The target is an acyl carrier protein from Siphonobacter, or possibly one domain of it: MKTSVNHLISSLKKLLNKSFYVYSSVRLNHSFKKDYGLTYQELCELTNELEHLTGQEIAEPSLRSIDTVGDLINAFRSAPLPLQATAVSVPLR

The starting binder is a 115-residue nanobody (VHH): QVQLQESGGGLVQAGGSLRLSCAASGSGVDIRLLTWYRQAPGKQREWVATMFRSSLLFYASSVEGRFTLSRDNAKNTVYLQMNSLKPEDTAVYYCNLFLRGTHYWGQGTQVTVSS

A model of the two together, with the target as the first chain:
């Protein structure tokens, strides 16, 4: 758990720096909108990249409610772990 | 390598409807995060609507309730259904696919709404 959180934070820092031009420190209580200036669309871009890196897919209700770094971390910690090649839930249409 | 083609624009009277299409083609295409933007003459590009993972849909407040996203996976195409059109909706509409850290843009399609 702590190692997974540290890797997630490290990946987040890299993405914020390289792809979204956020160069400040990253804190769990920082808001993506208020502290980093990200739009919700940019948060979706960030989330999409993190999902690719982890092989996880966070729940849509969690994604709709993310405001802070801590919210994002908790959403990934709550997502189902990859099960071999069946890592994500198939959404009902 | 990835190409986007918008279509469905045109001239329509206020209150009318249009359906725009954004067709994606090329190697490695995966429509997970697709966004519509628009740009009127002399104005900055404006976000319109986003589809994330086919089921997360969100809209600018200026178009919510009038515009609807949908997709056809067999055709790798995302649609923007635009109803109750207003002259203020006049713009060139662009689709954007965010794929592996890169933004891919179409060439745009003109929408003109007359009074």

Residues are numbered sequentially along each chain, with no antibody numbering scheme. All structures and binding effects described here come from computation, not experiment.

The site is mostly helical. Along the target stretch from Y40 to H52, the acids E45, E49 and E51 lie among surfaces available for packing. E57 and I58 follow in a loop, then E60, L63 and R64 in a helix. The binder meets this site with all three complementarity-determining regions (CDRs). The best design at any point is the baseline, from which the next variant is made.

## Variant 1: positions 35 and 56

With T to S at position 35 and L to F at position 56, engagement of the target is predicted to intensify. In CDR1, serine keeps threonine's hydrogen bond to target Q41. In CDR2, F56 covers target E60, L63 and R64 as leucine does, and also reaches Y40. The broader ring plausibly explains the gain, though it is not tested alone. Both edits enter the baseline.

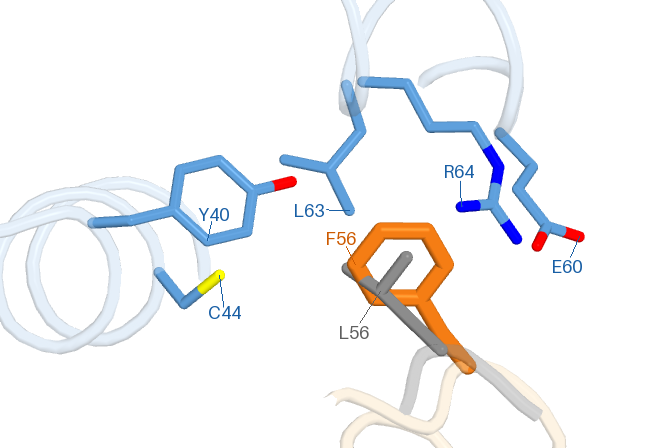
L to F at position 56 near target Y40, E60, L63 and R64, with the old side chain gray, the new one orange and target residues blue. In every panel, a dashed line is a polar contact in that particular model; the text follows the consensus of the predictions, so the two can differ.

## Variant 2: positions 52, 53 and 98

When F to L at position 52, R to G at position 53 and F to W at position 98 are applied, predicted binding weakens sharply. No reliable complex emerges. In the baseline, F52 lies against target C44, T47, N48 and L63, and F98 against E45 and E49. Binder R53 pairs with target E51 and hydrogen-bonds to the I58 backbone, which glycine has no side chain to do.

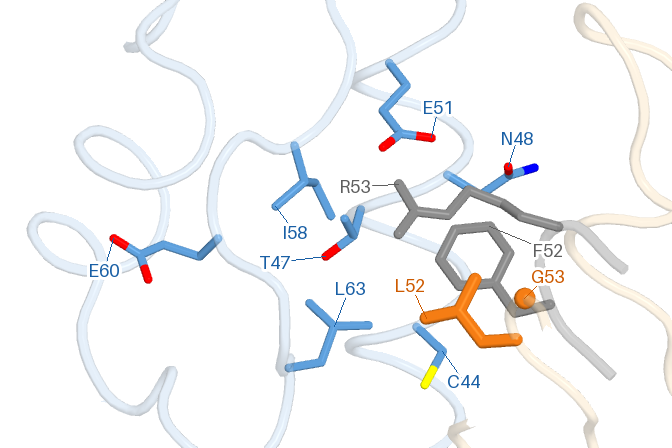
F to L at position 52 and R to G at position 53, near target C44, E51 and I58.

## Variant 3: positions 52 and 101

The variant with F to L at position 52 and G to R at position 101 loses heavily on predicted affinity. Its placement is uncertain. Leucine may underfill the ring's space over target C44 and L63, but arginine could also disturb CDR3, where G101 makes a backbone hydrogen bond to target E49.

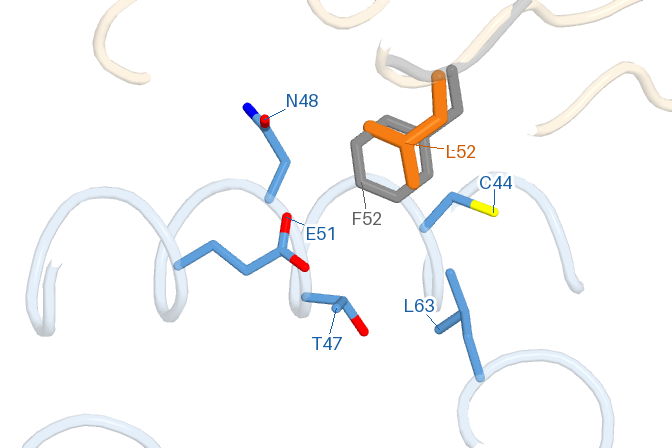
F to L at position 52, near target C44, T47, N48 and L63.

## Variant 4: positions 56 and 58

F to R at position 56 with F to D at position 58 is a large predicted setback. No dependable binding arrangement is found. Both original rings touch target Y40, and F58 also covers Q41 and C44. Charged replacements are costly to bury, which probably matters here.

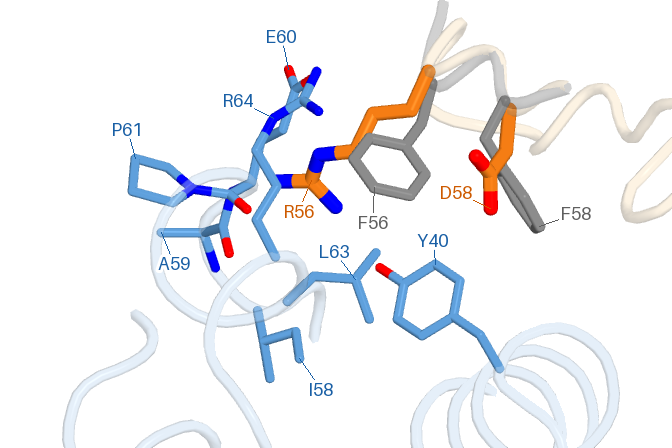
F to R at position 56 and F to D at position 58, laid onto the earlier design's pose near target Y40, E60 and R64.

## Variant 5: positions 32 and 56

Carrying R to L at position 32 and F to Y at position 56, the modelled complex appears far less stable than the baseline. Y56 keeps its packing and adds a hydrogen bond to target Y40. L32, however, only grazes target N48, giving up arginine's hydrogen bond there and its salt bridge to E51. That loss is the likelier cause.

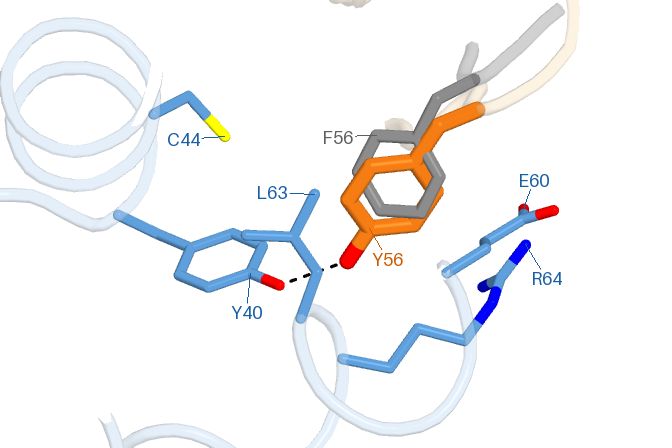
F to Y at position 56, near target Y40, E60, L63 and R64.

## Variant 6: positions 30, 31, 35 and 98

Together, D to S at position 30, I to T at position 31, S to T at position 35 and F to R at position 98 are likely detrimental to binding. Positions 30 and 31 make no lasting contact either way. T35 loses the bond to target Q41 here, although threonine makes it in the starting design. R98 trades packing on target E45 and E49 for a salt bridge to E49, perhaps a poor exchange.

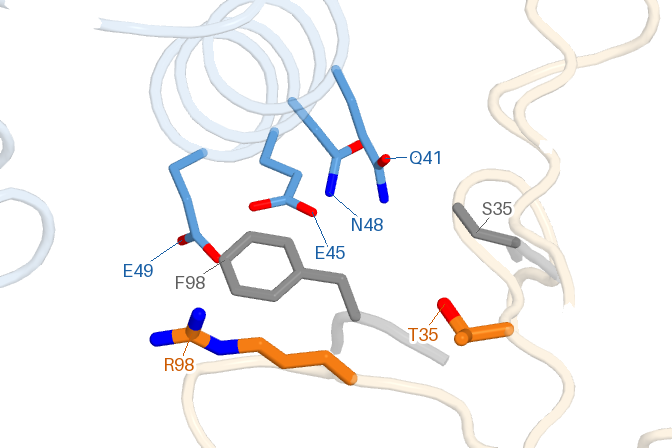
F to R at position 98 and S to T at position 35, near target Q41, E45 and E49.

## Variant 7: positions 52 and 56

With F to Q at position 52 and F to P at position 56, predicted engagement wanes greatly. The binder finds no clear placement. Both rings that rest on target L63 are gone, and proline may also distort the CDR2 backbone.

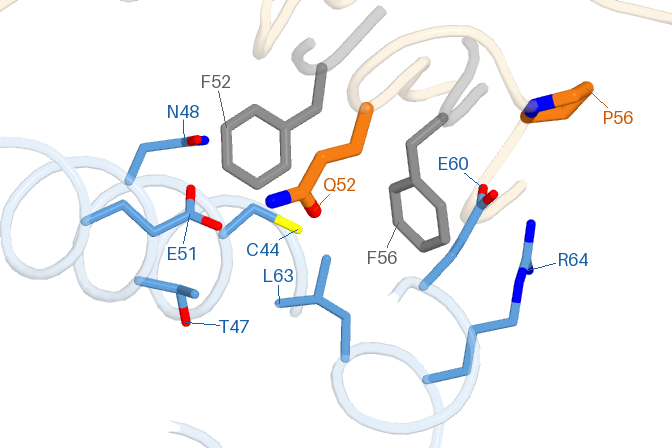
F to Q at position 52 and F to P at position 56, near target C44, N48 and L63.

## Variant 8: positions 56 and 101

When F to W at position 56 and G to N at position 101 are applied, binding should weaken greatly. W56 leaves target Y40 and R64 for I58 and A59, while binder T50 and F58 lose their packing on target Q41. The bulkier ring may displace CDR2. New hydrogen bonds, including W56 to target E60 and N101 to target S19, do not compensate.

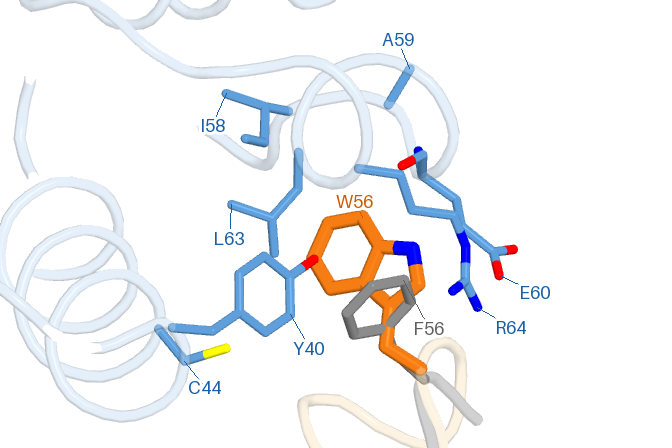
F to W at position 56, near target Y40, I58, A59 and E60.

## Variant 9: positions 33, 52 and 56

The variant with L to A at position 33, F to A at position 52 and F to P at position 56 loses badly on predicted affinity. No trustworthy complex forms. Binder L33 normally covers target C44 and E45, so shrinking it along with both rings presumably strips away much of the nonpolar interface.

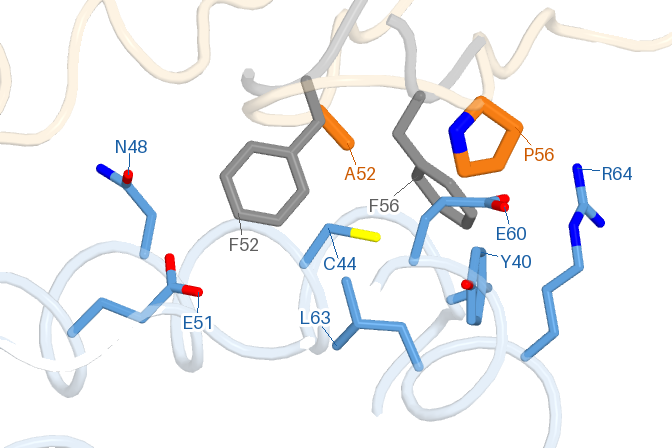
F to A at position 52 and F to P at position 56, near target Y40, C44 and L63.

## Variant 10: positions 52, 99 and 101

F to Y at position 52, L to D at position 99 and G to L at position 101 make a predicted improvement. Y52 preserves the ring's packing and adds hydrogen bonds to target E51 and the N48 backbone. L101 keeps the backbone bond to target E49 and now packs against L15 and E49. D99, previously a leucine without steady contact, just brushes target E49 and H52. Adding contacts while preserving old ones probably helps, and all three edits are carried forward.

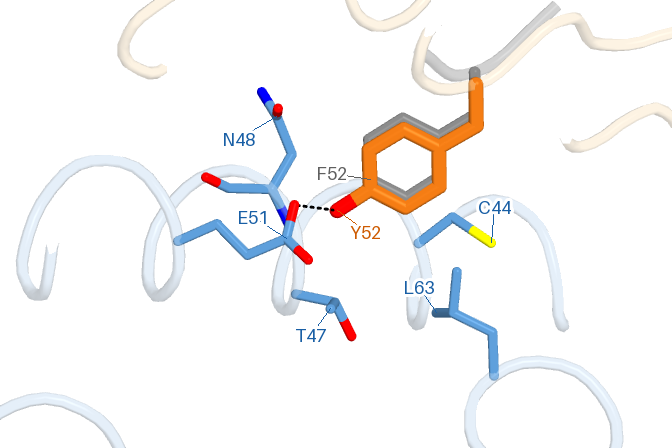
F to Y at position 52, near target C44, N48, E51 and L63.

## Variant 11: positions 32 and 58

Carrying R to K at position 32 and F to Q at position 58, the complex appears much less stable in the prediction. K32 still reaches target N48 and E51 but misses E57, which arginine's broader charged group engages in this baseline. Q58 retains only target Y40, uncovering Q41 and C44. Either loss could contribute.

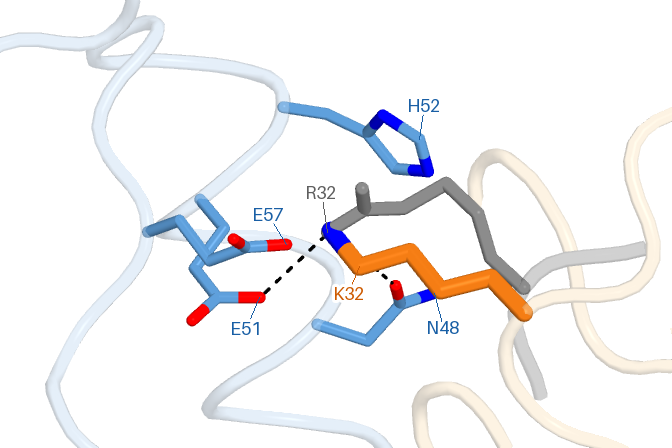
R to K at position 32, near target N48, E51 and E57.

## Variant 12: positions 33 and 35

L to G at position 33 with S to D at position 35 is likely very detrimental to binding. D35 still hydrogen-bonds to target Q41, but G33 abandons C44, E45 and N48. Binder F56 also slips off target Y40. A gap left by the leucine, or the added charge near an acidic surface, could be responsible.

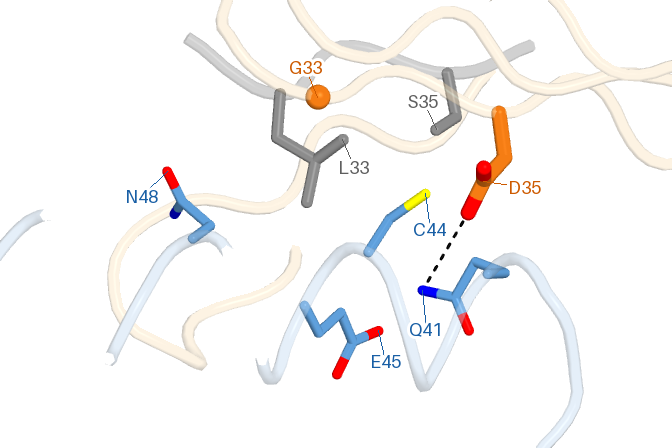
L to G at position 33 and S to D at position 35, near target Q41, C44 and E45.

## Variant 13: positions 33, 56 and 58

With L to R at position 33, F to Y at position 56 and F to M at position 58, predicted engagement wanes sharply. The binder's position is unresolved. L33 and F58 both cover target C44, and a charged side chain and a flexible one may suit that patch poorly.

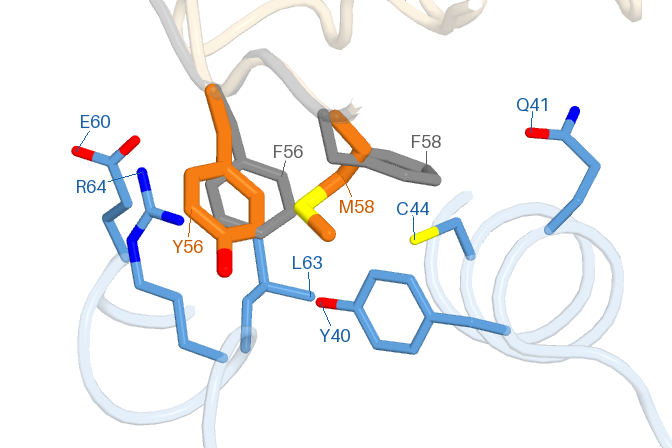
F to Y at position 56 and F to M at position 58, laid onto the earlier design's pose near target Y40, C44 and L63.

## Variant 14: positions 33, 57 and 101

When L to Y at position 33, L to F at position 57 and L to I at position 101 are applied, binding should weaken considerably. Y33 keeps leucine's packing and bonds to the target Q41 backbone, but binder S35 loses its own bond to Q41, perhaps through crowding. I101, branched nearer the backbone, no longer reaches target L15. Position 57 stays out of steady contact.

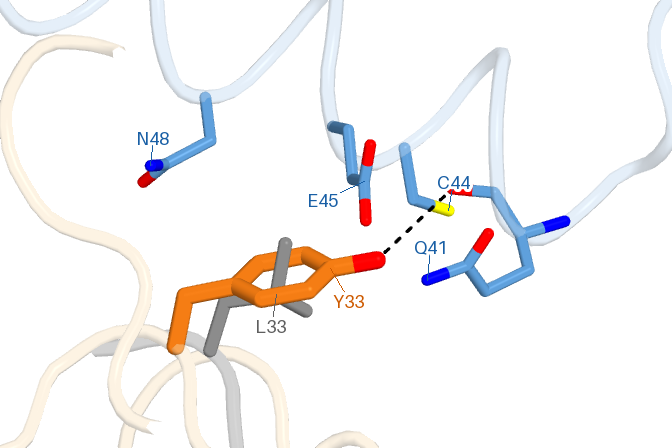
L to Y at position 33, near target Q41, C44, E45 and N48.

## Variant 15: positions 33, 53, 58 and 99

The variant with L to V at position 33, R to F at position 53, F to H at position 58 and D to S at position 99 loses heavily on predicted affinity. No convincing complex results. Phenylalanine cannot replace the salt bridge to target E51, and smaller residues at 33 and 58 may loosen packing on C44.

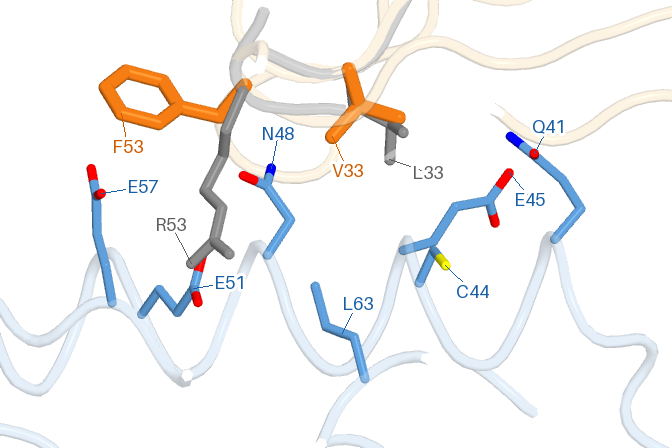
R to F at position 53 and L to V at position 33, laid onto the earlier design's pose near target C44, E51 and E57.

## Variant 16: positions 52, 56 and 57

Y to K at position 52, F to D at position 56 and L to R at position 57 amount to a major predicted setback. The binding arrangement is undefined. Charges replace both rings on target L63. Lysine might seem suited to nearby target E51, but it lacks tyrosine's flat packing surface.

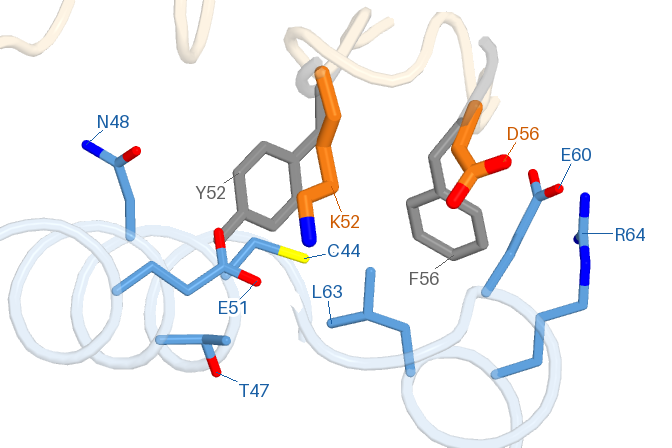
Y to K at position 52 and F to D at position 56, laid onto the earlier design's pose near target E51, E60 and L63.

## Variant 17: positions 35, 57, 100 and 102

Carrying S to T at position 35, L to T at position 57, R to F at position 100 and T to R at position 102, the modelled complex appears more stable than the baseline. F100 keeps a backbone bond to target E49 and adds packing on H52. T35 both bonds to and packs on target Q41, which framework Y37 now hydrogen-bonds in place of binder T50. T57 only skims target R64, and R102 makes no steady contact. The added packing may offset the approach of binder D99 to the like-charged target E49. All four edits join the baseline.

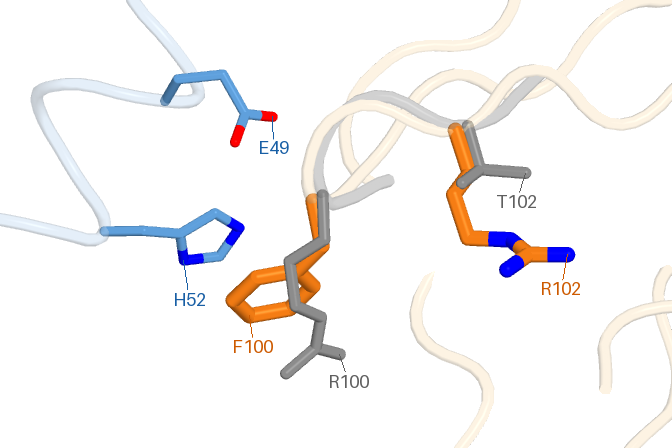
R to F at position 100 and T to R at position 102, near target E49 and H52.

## Variant 18: positions 57, 98 and 100

T to I at position 57, F to L at position 98 and F to Y at position 100 are likely highly detrimental to binding. L98 holds target E45 but loses E49. Y100 packs on target H52 and L53 but forfeits its backbone bond to E49, and I57 leaves R64. The looser hold on E49 is a plausible explanation.

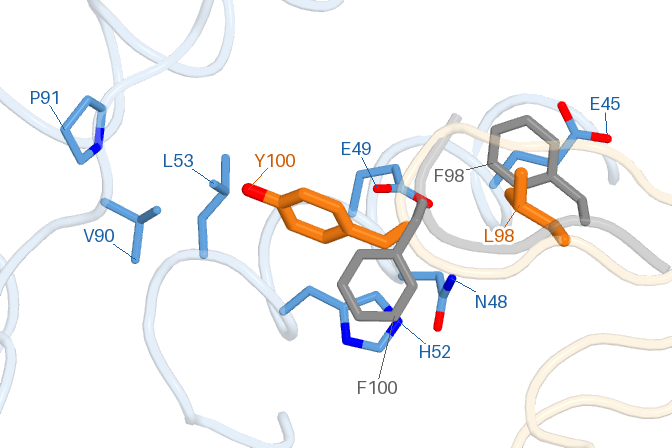
F to Y at position 100 and F to L at position 98, near target E45, E49 and H52.

## Variant 19: positions 53, 58 and 101

With R to K at position 53, F to R at position 58 and L to F at position 101, predicted engagement wanes steeply. No reliable placement is found. Lysine keeps the charge but may not span target E51 and the I58 backbone. The edits also disturb residues that pack on target C44 and L15, so the cause remains open.

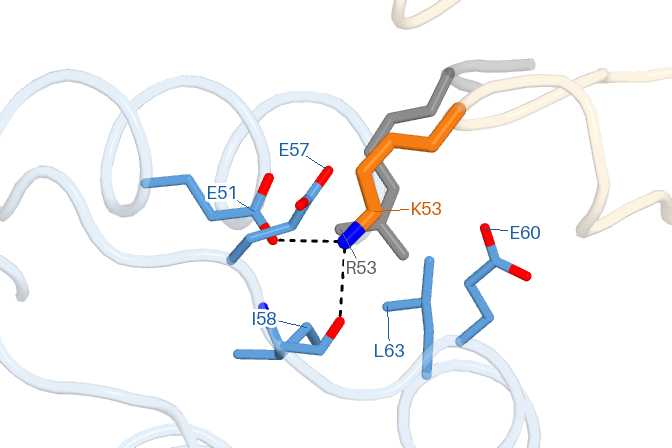
R to K at position 53, near target E51, E57 and I58.

## What the target wants

The best design is variant 17, predicted to bind far better than the start: QVQLQESGGGLVQAGGSLRLSCAASGSGVDIRLLTWYRQAPGKQREWVATMYRSSFTFYASSVEGRFTLSRDNAKNTVYLQMNSLKPEDTAVYYCNLFDFLRHYWGQGTQVTVSS

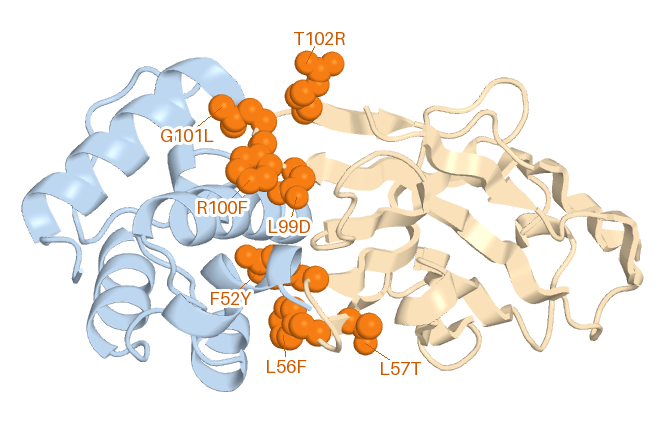
The final complex, with the target pale blue, the binder pale orange and side chains that differ from the start as orange spheres.

Its interface is confidently modelled, although every variant combines edits, so preferences at single positions are inferences.

The predictions favor a nonpolar core over target Y40, C44 and L63, built from binder L33, Y52, F56 and F58. The hydroxyl of Y52 adds hydrogen bonds without sacrificing packing. They favor arginine at binder positions 32 and 53, facing target E51 and E57, and a small hydroxyl-bearing residue at 35 for target Q41. In CDR3, they favor F98 over target E45 and E49, F100 against H52 and L101 against L15, with backbone bonds from the latter two to E49.

The predictions argue against placing charges or proline in the core, shrinking its side chains, or enlarging positions 33 and 56 further. Even on this acidic surface, a new salt bridge or hydrogen bond appears a poor substitute for well-fitted packing.